# A nanobody against a cyanobacterial toxin

## The starting interface

The target is a toxin from Cyanophyceae, possibly a single domain of it, and the binder is a 125-residue nanobody. Every structure here is computed, and every binding outcome is inferred from those models rather than measured.

Target sequence: MSKEHRNVKLTLQAEEEFLEIYLYGKENWGKERAELFIIALYERFRLLCNNPEIGRKRDEFYPGCRSWIFENYVIFYQIKDTELEIIGVIHGSKDINLSR

Starting design: QVQLVESGGGLVQAGGSLRLSCAASGRTFSILFVGWFRQAPGKEREFVAAIFWKSGSTYYADSVKGRFTISRDNAKNTVYLQMNSLKPEDTAVYYCAALARRYDDDEPTVDLDYWGQGTQVTVSS

Predicted complex (target, then binder):
């Protein structure tokens, strides 16, 4: 198991995207499926905390950025000492615009 | 922000029961869900159960479905995990965590999920 423990931290952009995914899902898939998806997405954040280097390097967005595909979304994140910072959760069909 | 305090772990024989508590304080209105996660020796941390704060909807990992029940006491802002029919493979450190929306967002970073130090559950055969 990992020797170091990291917490998940969402940037403002990632939080807004996370909530937008929930609201979109509630209206389009129904409450139950939307809530299950949000739990699954959060579980993926936790799994990345355990193996943060498995994501694809995306330094073209900014130094240290990595990405991981989950369902129809791309999770953008950065590895920090005590946390995994989620920078964006962007639908794969959308233009990528990451801010800090 | 949001603070979580876990309690209720211990040593129990297989087939027994324990109830874990997770007391939430601070800006609890901002909570989206509270979840229980566990980490056994030599394994990765895994999801156990979650409850959505406003709706009260509950969700469980397949490995605990039918044996564990997550619930909430709104008056105390406390989430419980009732664990019945415990097995040695349920032995782990159990953590509660909350995902919460930032209420005031003048800062570039926002909500942190909050984790306590965990509570040990040991199930002897």
């Amino acid at each position: 198991m990992s020797k170091e423990h990291r917490n998940v931290k969402l940037t403002l952009q990632a939080e807004e995207e996370f909530l937008e995914i929930y609201l979109y899902g509630k209206e389009n898939w129904g409450k139950e499926r939307a809530e299950l998806f949000i739990i699954a997405l959060y579980e993926r954040f936790r799994l990345l905390c355990n193996n943060p280097e498995i994501g694809r390097k995306r330094d073209e967005f900014y130094p240290g950025c990595r990405s991981w595909i989950f369902e129809n979304y791309v999770i953008f994140y950065q590895i920090k000492d005590t946390e995994l910072e989620i920078i964006g959760v962007i639908h794969g069909s959308k233009d990528i615009n990451l801010s800090r | 922000q949001v603070q979580l305090v876990e309690s209720g772990g211990g040593l129990v024989q297989a087939g027994g029961s324990l109830r874990l508590s997770c007391a939430a304080s601070g800006r609890t209105f901002s909570i989206l869900f509270v979840g229980w996660f566990r980490q056994a020796p030599g394994k990765e941390r895994e999801f156990v159960a979650a409850i959505f704060w406003k709706s009260g909807s509950t969700y469980y990992a397949d490995s605990v479905k039918g044996r564990f029940t997550i619930s909430r006491d709104n008056a105390k802002n406390t989430v419980y995990l009732q664990m019945n029919s415990l097995k040695p493979e349920d032995t782990a450190v159990y953590y509660c965590a909350a995902l919460a929306r930032r209420y005031d967002d003048d800062e570039p970073t926002v909500d942190l999920d909050y984790w306590g130090q965990g509570t040990q559950v040991t199930v002897s055969s």

Numbering runs sequentially along each chain, not by an antibody scheme.

The nanobody's Phe33 (CDR1), Phe37 and Phe47 (framework), and Ala50, Phe52 and Tyr59 (CDR2) cover a target helix bearing Ile38, Ile39 and Tyr42. Binder residues Ser55, Ser57 and Tyr59 hydrogen-bond to Glu35 on that helix. CDR3 follows the target strand from Val8 to Thr11 and reaches a second helix at Glu15, Phe18 and Leu19. Each round mutates the running best, initially this design.

## CDR3 and CDR2 against the helices

Round 1 makes R102Y in CDR3, and the predicted interaction with the target is roughly preserved. Arg102 only grazes target Glu15, and tyrosine finds no lasting partner, so there seems little to lose in this pose. The starting design stays.

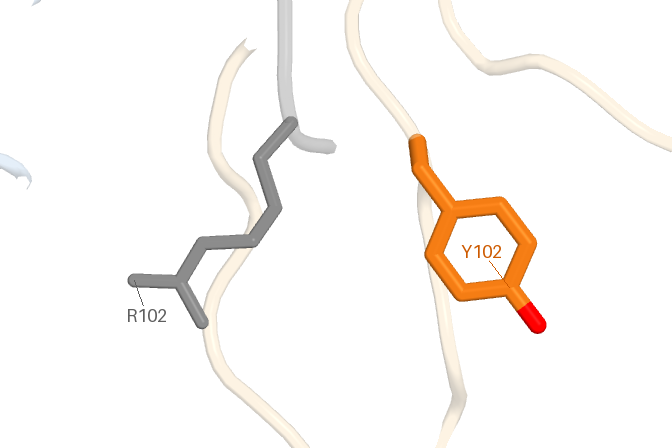
R102Y with the old binder overlaid on the new pose and no target residue near enough to draw; close-ups show old side chains gray, new ones orange and target residues blue. These views use one predicted model apiece and draw its polar contacts as dashes; the description keeps to bonds found in a majority of the models.

Round 2 combines Y59F, R102K and E107I, and the predicted binding verdict is unfavorable. The variant has no reliable pose and is dropped. The CDR3 residues Arg102 and Glu107 make only glancing contacts, whereas Tyr59 hydrogen-bonds to target Glu35. Its missing hydroxyl is a plausible cause, though this round cannot isolate it.

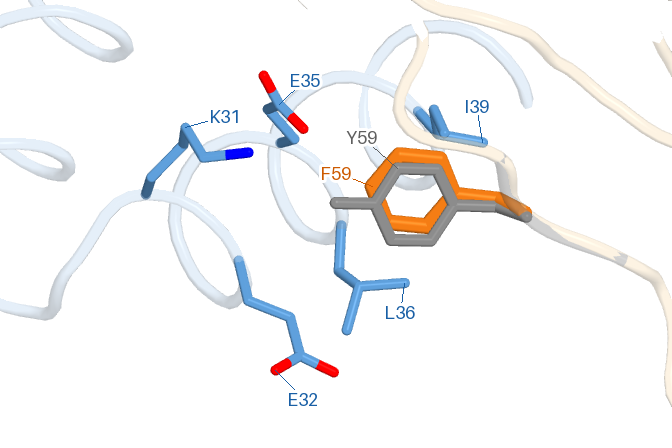
Y59F overlaid on the earlier pose, near target Glu35, Leu36 and Ile39.

Round 3 pairs E107R and D113E in CDR3, and the variant is predicted to be a much stronger binder than the running best. Glu113, one methylene longer, keeps the aspartate's hydrogen bonds to target Tyr42 and the Val8 backbone, and its salt bridge with Arg46. Arg107 trades a brush with Leu12 for a like-charged neighbor, Lys9. Binder Thr109 gains packing on target Leu10 and Thr11, while Leu99 leaves Phe18. These contacts do not clearly explain so large a gain. Both mutations carry forward.

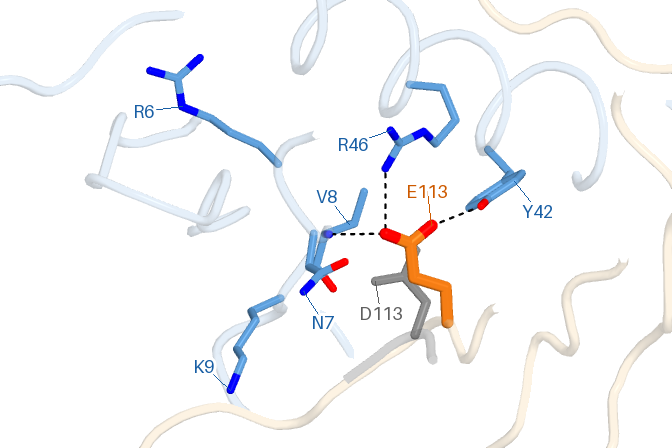
D113E beside target Val8, Tyr42 and Arg46.

Round 4 evaluates S55K in CDR2, and the computed call is strongly unfavorable. Ser55 hydrogen-bonds to target Glu35 and rests against Lys31; with lysine, no dependable pose emerges. Lysine could in principle pair with the glutamate, but the site may need a short donor. Serine stays.

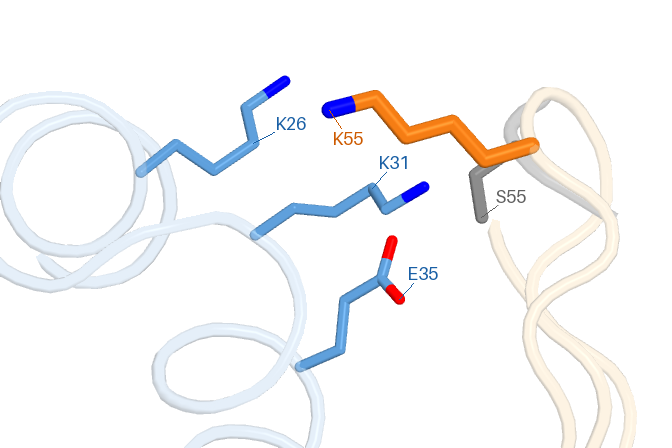
S55K overlaid on the earlier pose, near target Lys26, Lys31 and Glu35.

## CDR3 along the target strand

Round 5 makes V110T, and affinity is estimated to be higher than that of the running best. Threonine, similar in shape but polar, keeps the backbone hydrogen bond with target Leu10 and gives up valine's packing on Leu10 and Glu15. Binder Arg102 now packs on Leu12 and hydrogen-bonds through backbone to Glu15, while Arg101 loses its Glu15 salt bridge. Other packing shifts too, so the benefit may come from the loop resettling. Thr110 is kept.

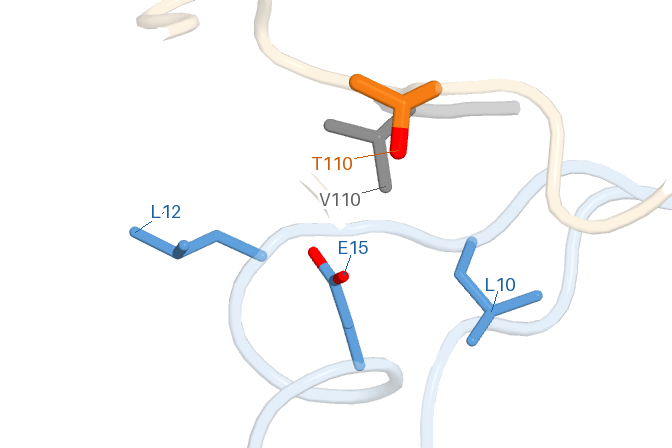
V110T beside target Leu10, Leu12 and Glu15.

Round 6 combines L99I, T109S and D111N, and the modelled interaction is strengthened. Ile99 packs on target Tyr42 as leucine does. Ser109 gives up threonine's packing on Leu10 and Thr11 but adds a hydrogen bond to Glu85. Asn111 replaces a salt bridge to Lys9 with simple packing, and binder Phe33 gains contact with Ile38 and Tyr42. The new hydrogen bond may help, but no single mutation can be credited. All three join the running best.

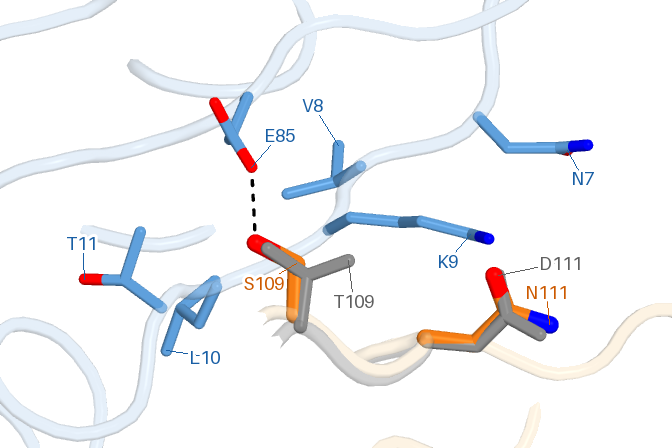
T109S and D111N near target Lys9, Thr11 and Glu85.

## The aromatic patch and the CDR3 edge

Round 7 pairs F33Y and F52M, and the predicted verdict is strongly unfavorable. Phe33 covers target Ile38, Ile39 and Tyr42, while Phe52 lies against Tyr22, Glu35 and Ile39. The variant cannot be placed with confidence and is discarded. An added hydroxyl or a ring replaced by a flexible chain could each disturb this largely hydrophobic patch.

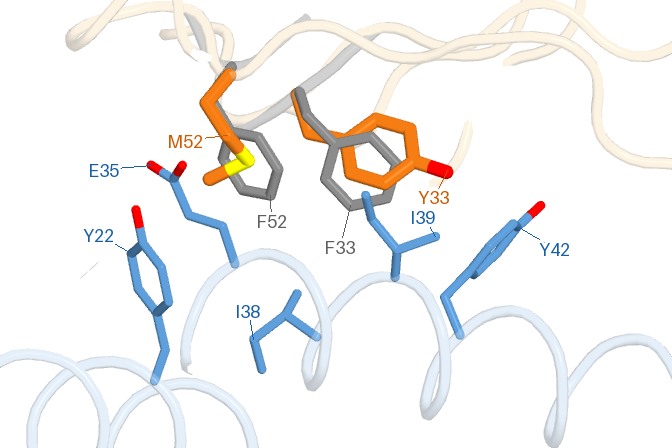
F52M and F33Y overlaid on the earlier pose, near target Tyr22, Ile39 and Tyr42.

Round 8 combines Y59W, S109E and N111D, and the variant is expected to bind far more weakly than the running best. Trp59 still packs on target Leu36 and Ile39 but loses Glu32 and the Glu35 hydrogen bond. Glu109 has no stable contact, perhaps repelled by Glu85, serine's partner. Asp111 hardly reaches Lys9. With several losses together, the blame cannot be divided, and none of the mutations is kept.

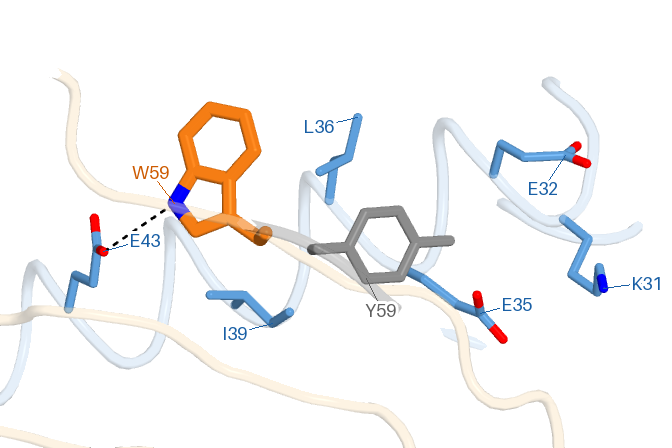
Y59W beside target Glu35, Leu36 and Ile39.

Round 9 evaluates F33L with T110L, and the computed call is strongly unfavorable. No trustworthy pose remains, and the pair is dropped. Leucine lacks the broad ring that Phe33 lays on the target helix, and at 110 it adds bulk where the backbone pairs with target Leu10. Either could be responsible.

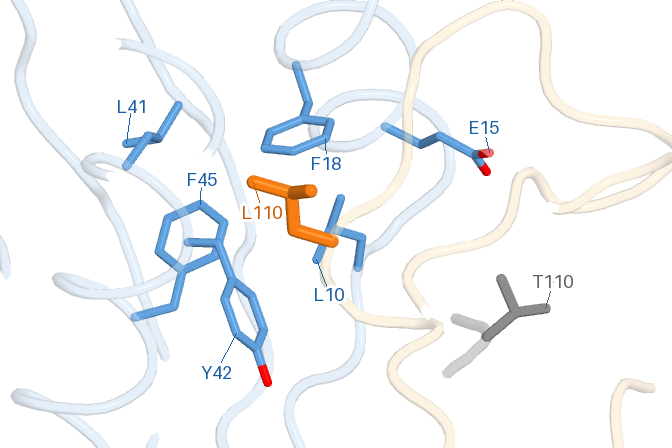
T110L overlaid on the earlier pose, near target Leu10, Glu15 and Phe18.

Round 10 pairs S55P and Y59F, and estimated affinity is far below that of the running best. Each removes a hydroxyl that bonds to target Glu35, and proline also constrains the CDR2 backbone. The carboxylate would be short of partners, which may explain the lack of a settled pose. Neither is retained.

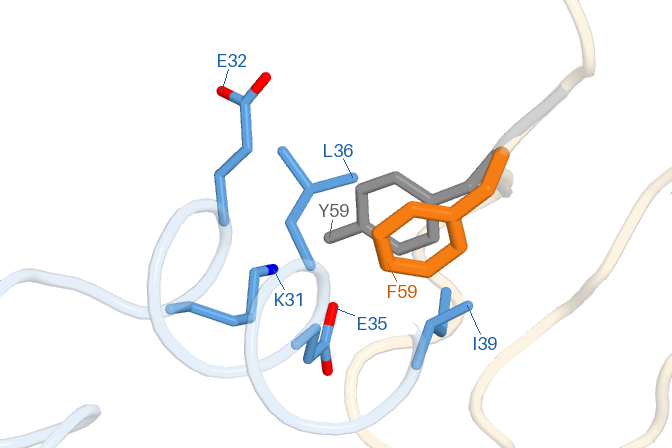
Y59F overlaid on the earlier pose, near target Glu32, Glu35 and Ile39.

Round 11 makes S109P alone, and the predicted interaction is greatly weakened, leaving the pose uncertain. Proline cannot donate serine's hydrogen bond to target Glu85. Thr109 holds a pose in earlier designs without that bond, so proline probably also distorts the backbone between Pro108 and Thr110, which pair with target Leu12 and Leu10. Ser109 stays.

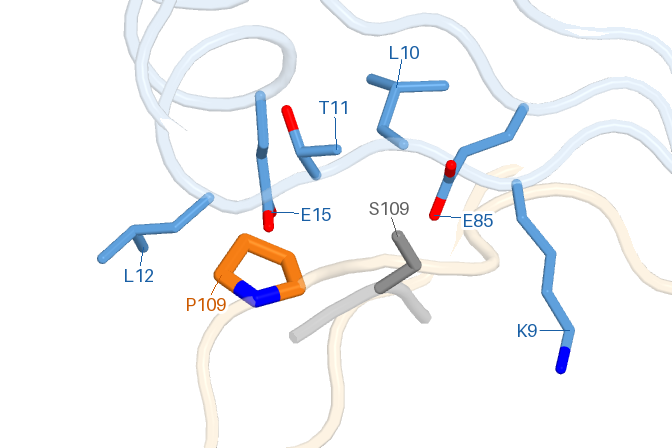
S109P overlaid on the earlier pose, near target Leu10, Leu12 and Glu85.

Round 12 combines S55Y, I99M and R102Y, and the modelled verdict is strongly unfavorable. Tyr55 packs on target Lys31 instead of bonding to Glu35. Met99 keeps Tyr42 and adds Phe18. Tyr102 again finds no partner, but unlike in round 1, the arginine it replaces packs on Leu12 and forms a salt bridge with Glu15. Binder Pro108 also loses its backbone bond to Leu12. A once neutral swap may now be costly, though it is not isolated here. The set is dropped.

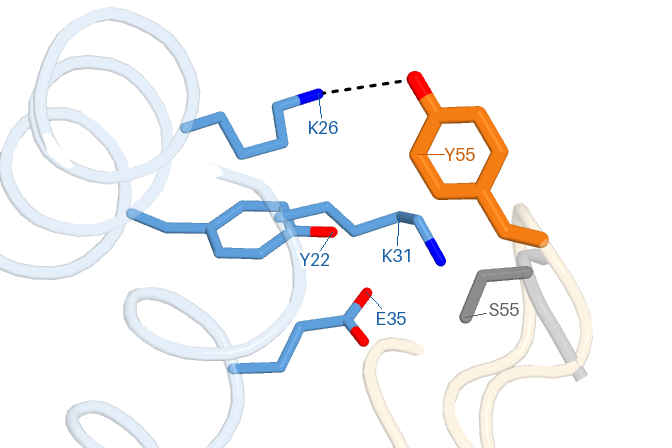
S55Y near target Tyr22, Lys31 and Glu35.

## Around target Glu35, Ile39 and Tyr42

Round 13 makes F52K, and the variant is predicted to be a far weaker binder than the running best, with no convincing pose. Lysine offers a charge for target Glu35, but probably cannot replace the ring's packing across Tyr22, Glu35 and Ile39. Phe52 stays.

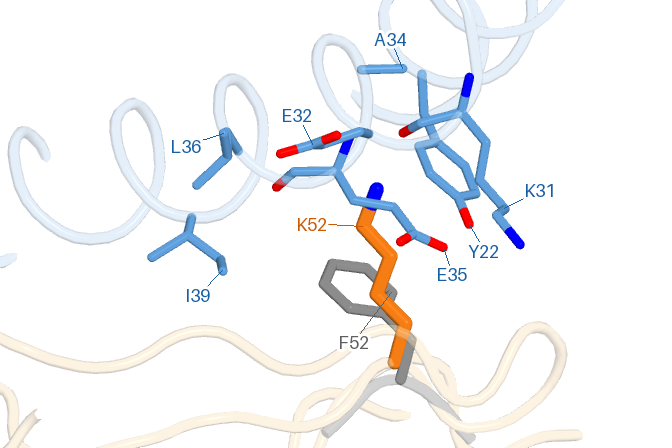
F52K overlaid on the earlier pose, near target Tyr22, Glu35 and Ile39.

Round 14 evaluates F33V with T110I, and the computed call is strongly unfavorable. The complex is not reliably modelled, and both are dropped. Valine is probably too short to span target Ile38, Ile39 and Tyr42. Isoleucine keeps threonine's branching beside Leu10 but is larger and nonpolar; its own effect is unknown.

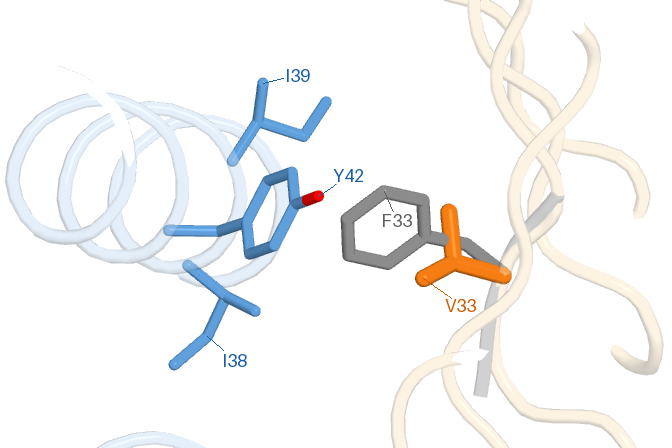
F33V overlaid on the earlier pose, near target Ile38, Ile39 and Tyr42.

Round 15 combines F33H, S57R and E113D, and estimated affinity is much lower than that of the running best. The nanobody adopts a different pose. His33 leaves the Ile39 patch for target Leu23, and Arg57 abandons Glu35 for salt bridges with Glu16 and Glu20. Asp113 moves from Val8, Tyr42 and Arg46 to Tyr22, Lys26 and Lys31. Since aspartate fits the original site in the starting design, the other mutations are likelier causes of the move. None is kept.

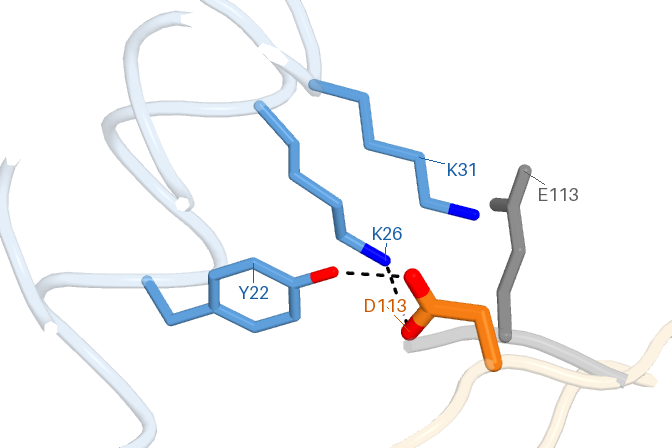
E113D with the old binder overlaid on the new pose, near target Tyr22, Lys26 and Lys31.

Round 16 combines A50I, F52N and S55H in CDR2, and the predicted interaction is greatly weakened. Isoleucine adds bulk where alanine just brushes target Ile39, asparagine removes the Phe52 ring, and histidine replaces a compact donor to Glu35. No clear pose remains to separate these effects, and all are dropped.

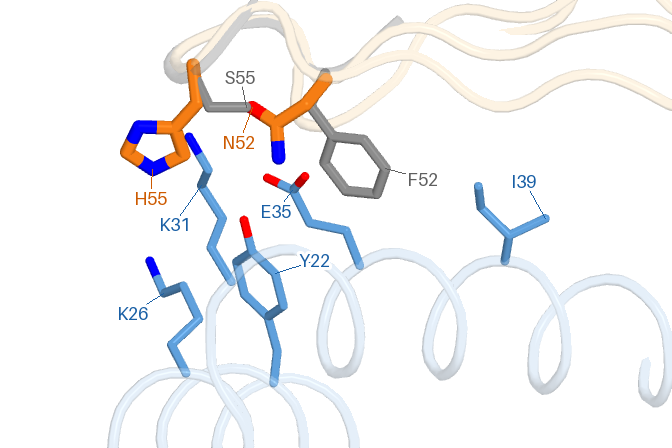
F52N and S55H overlaid on the earlier pose, near target Tyr22, Glu35 and Ile39.

Round 17 pairs F52Y and S55E, and the predicted verdict is strongly unfavorable, with the pose in doubt. Tyrosine keeps the ring but adds a polar tip, while glutamate puts a negative charge where serine bonds to target Glu35. Repulsion is plausible, though Tyr52 may contribute. The running best is unchanged.

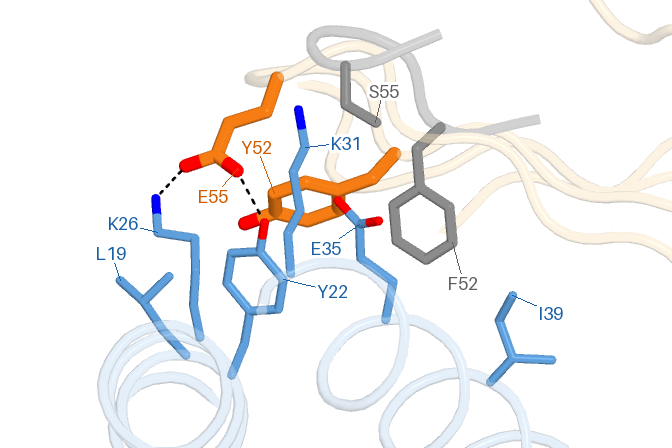
F52Y and S55E near target Tyr22, Lys31 and Glu35.

Round 18 makes Y59F alone, and the variant is expected to bind far more weakly than the running best, without a secure pose. Phenylalanine could still pack on target Leu36 and Ile39, so the result points to the hydroxyl that bonds to Glu35. This fits rounds 2, 8 and 10, which also remove it. Tyr59 stays.

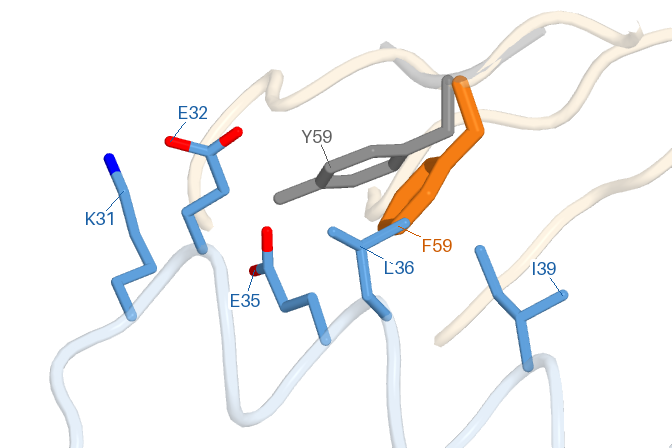
Y59F overlaid on the earlier pose, near target Glu35, Leu36 and Ile39.

Round 19 evaluates F33M, and the computed call is strongly unfavorable. Methionine keeps target Ile39 but loses Ile38 and Tyr42, and binder Phe52 picking up Ile38 apparently does not compensate. Hydrophobicity alone seems insufficient without the ring's shape. Phe33 stays.

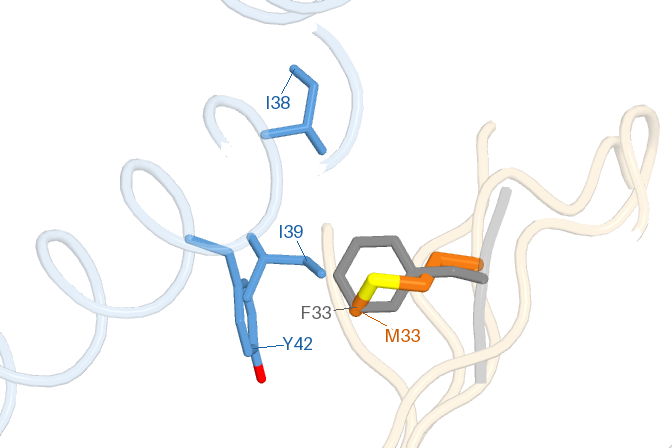
F33M beside target Ile38, Ile39 and Tyr42.

## The whole interface

The overall best is the round 6 design, carrying L99I, E107R, T109S, V110T, D111N and D113E, all in CDR3. It is predicted to bind far better than the start, with a confidently modelled interface.

Final design: QVQLVESGGGLVQAGGSLRLSCAASGRTFSILFVGWFRQAPGKEREFVAAIFWKSGSTYYADSVKGRFTISRDNAKNTVYLQMNSLKPEDTAVYYCAAIARRYDDDRPSTNLEYWGQGTQVTVSS

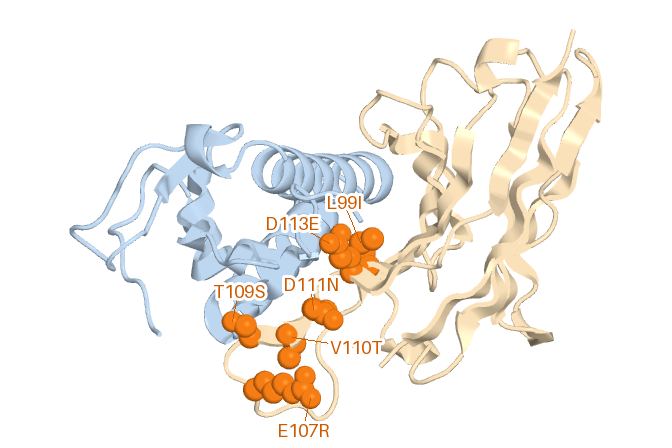
The final complex, with the target pale blue, the binder pale orange and side chains that differ from the start as orange spheres.

On the target helix, the predictions favor phenylalanines at binder positions 33 and 52, covering Ile38, Ile39, Tyr42 and Tyr22, with Phe37, Phe47 and Ile99 alongside. For target Glu35 they favor neutral hydroxyl donors: Ser55, Ser57 and Tyr59.

Along the strand, they favor a CDR3 whose backbone pairs with target Val8, Leu10 and Leu12 through Leu112, Thr110 and Pro108. The preferred design has small polar residues at 109 and 110, with Ser109 reaching Glu85, an arginine at 102 facing Glu15, and an acid at 113 engaging Tyr42 and Arg46. Only V110T shows its predicted benefit in isolation.

The models argue against methionine at 33, lysine at 52 or 55, proline at 109, and removing the hydroxyl at 59. Other replacements at these positions fare poorly in combinations, which is weaker evidence, but suggests also avoiding new bulk or negative charge facing target Glu35 and Glu85.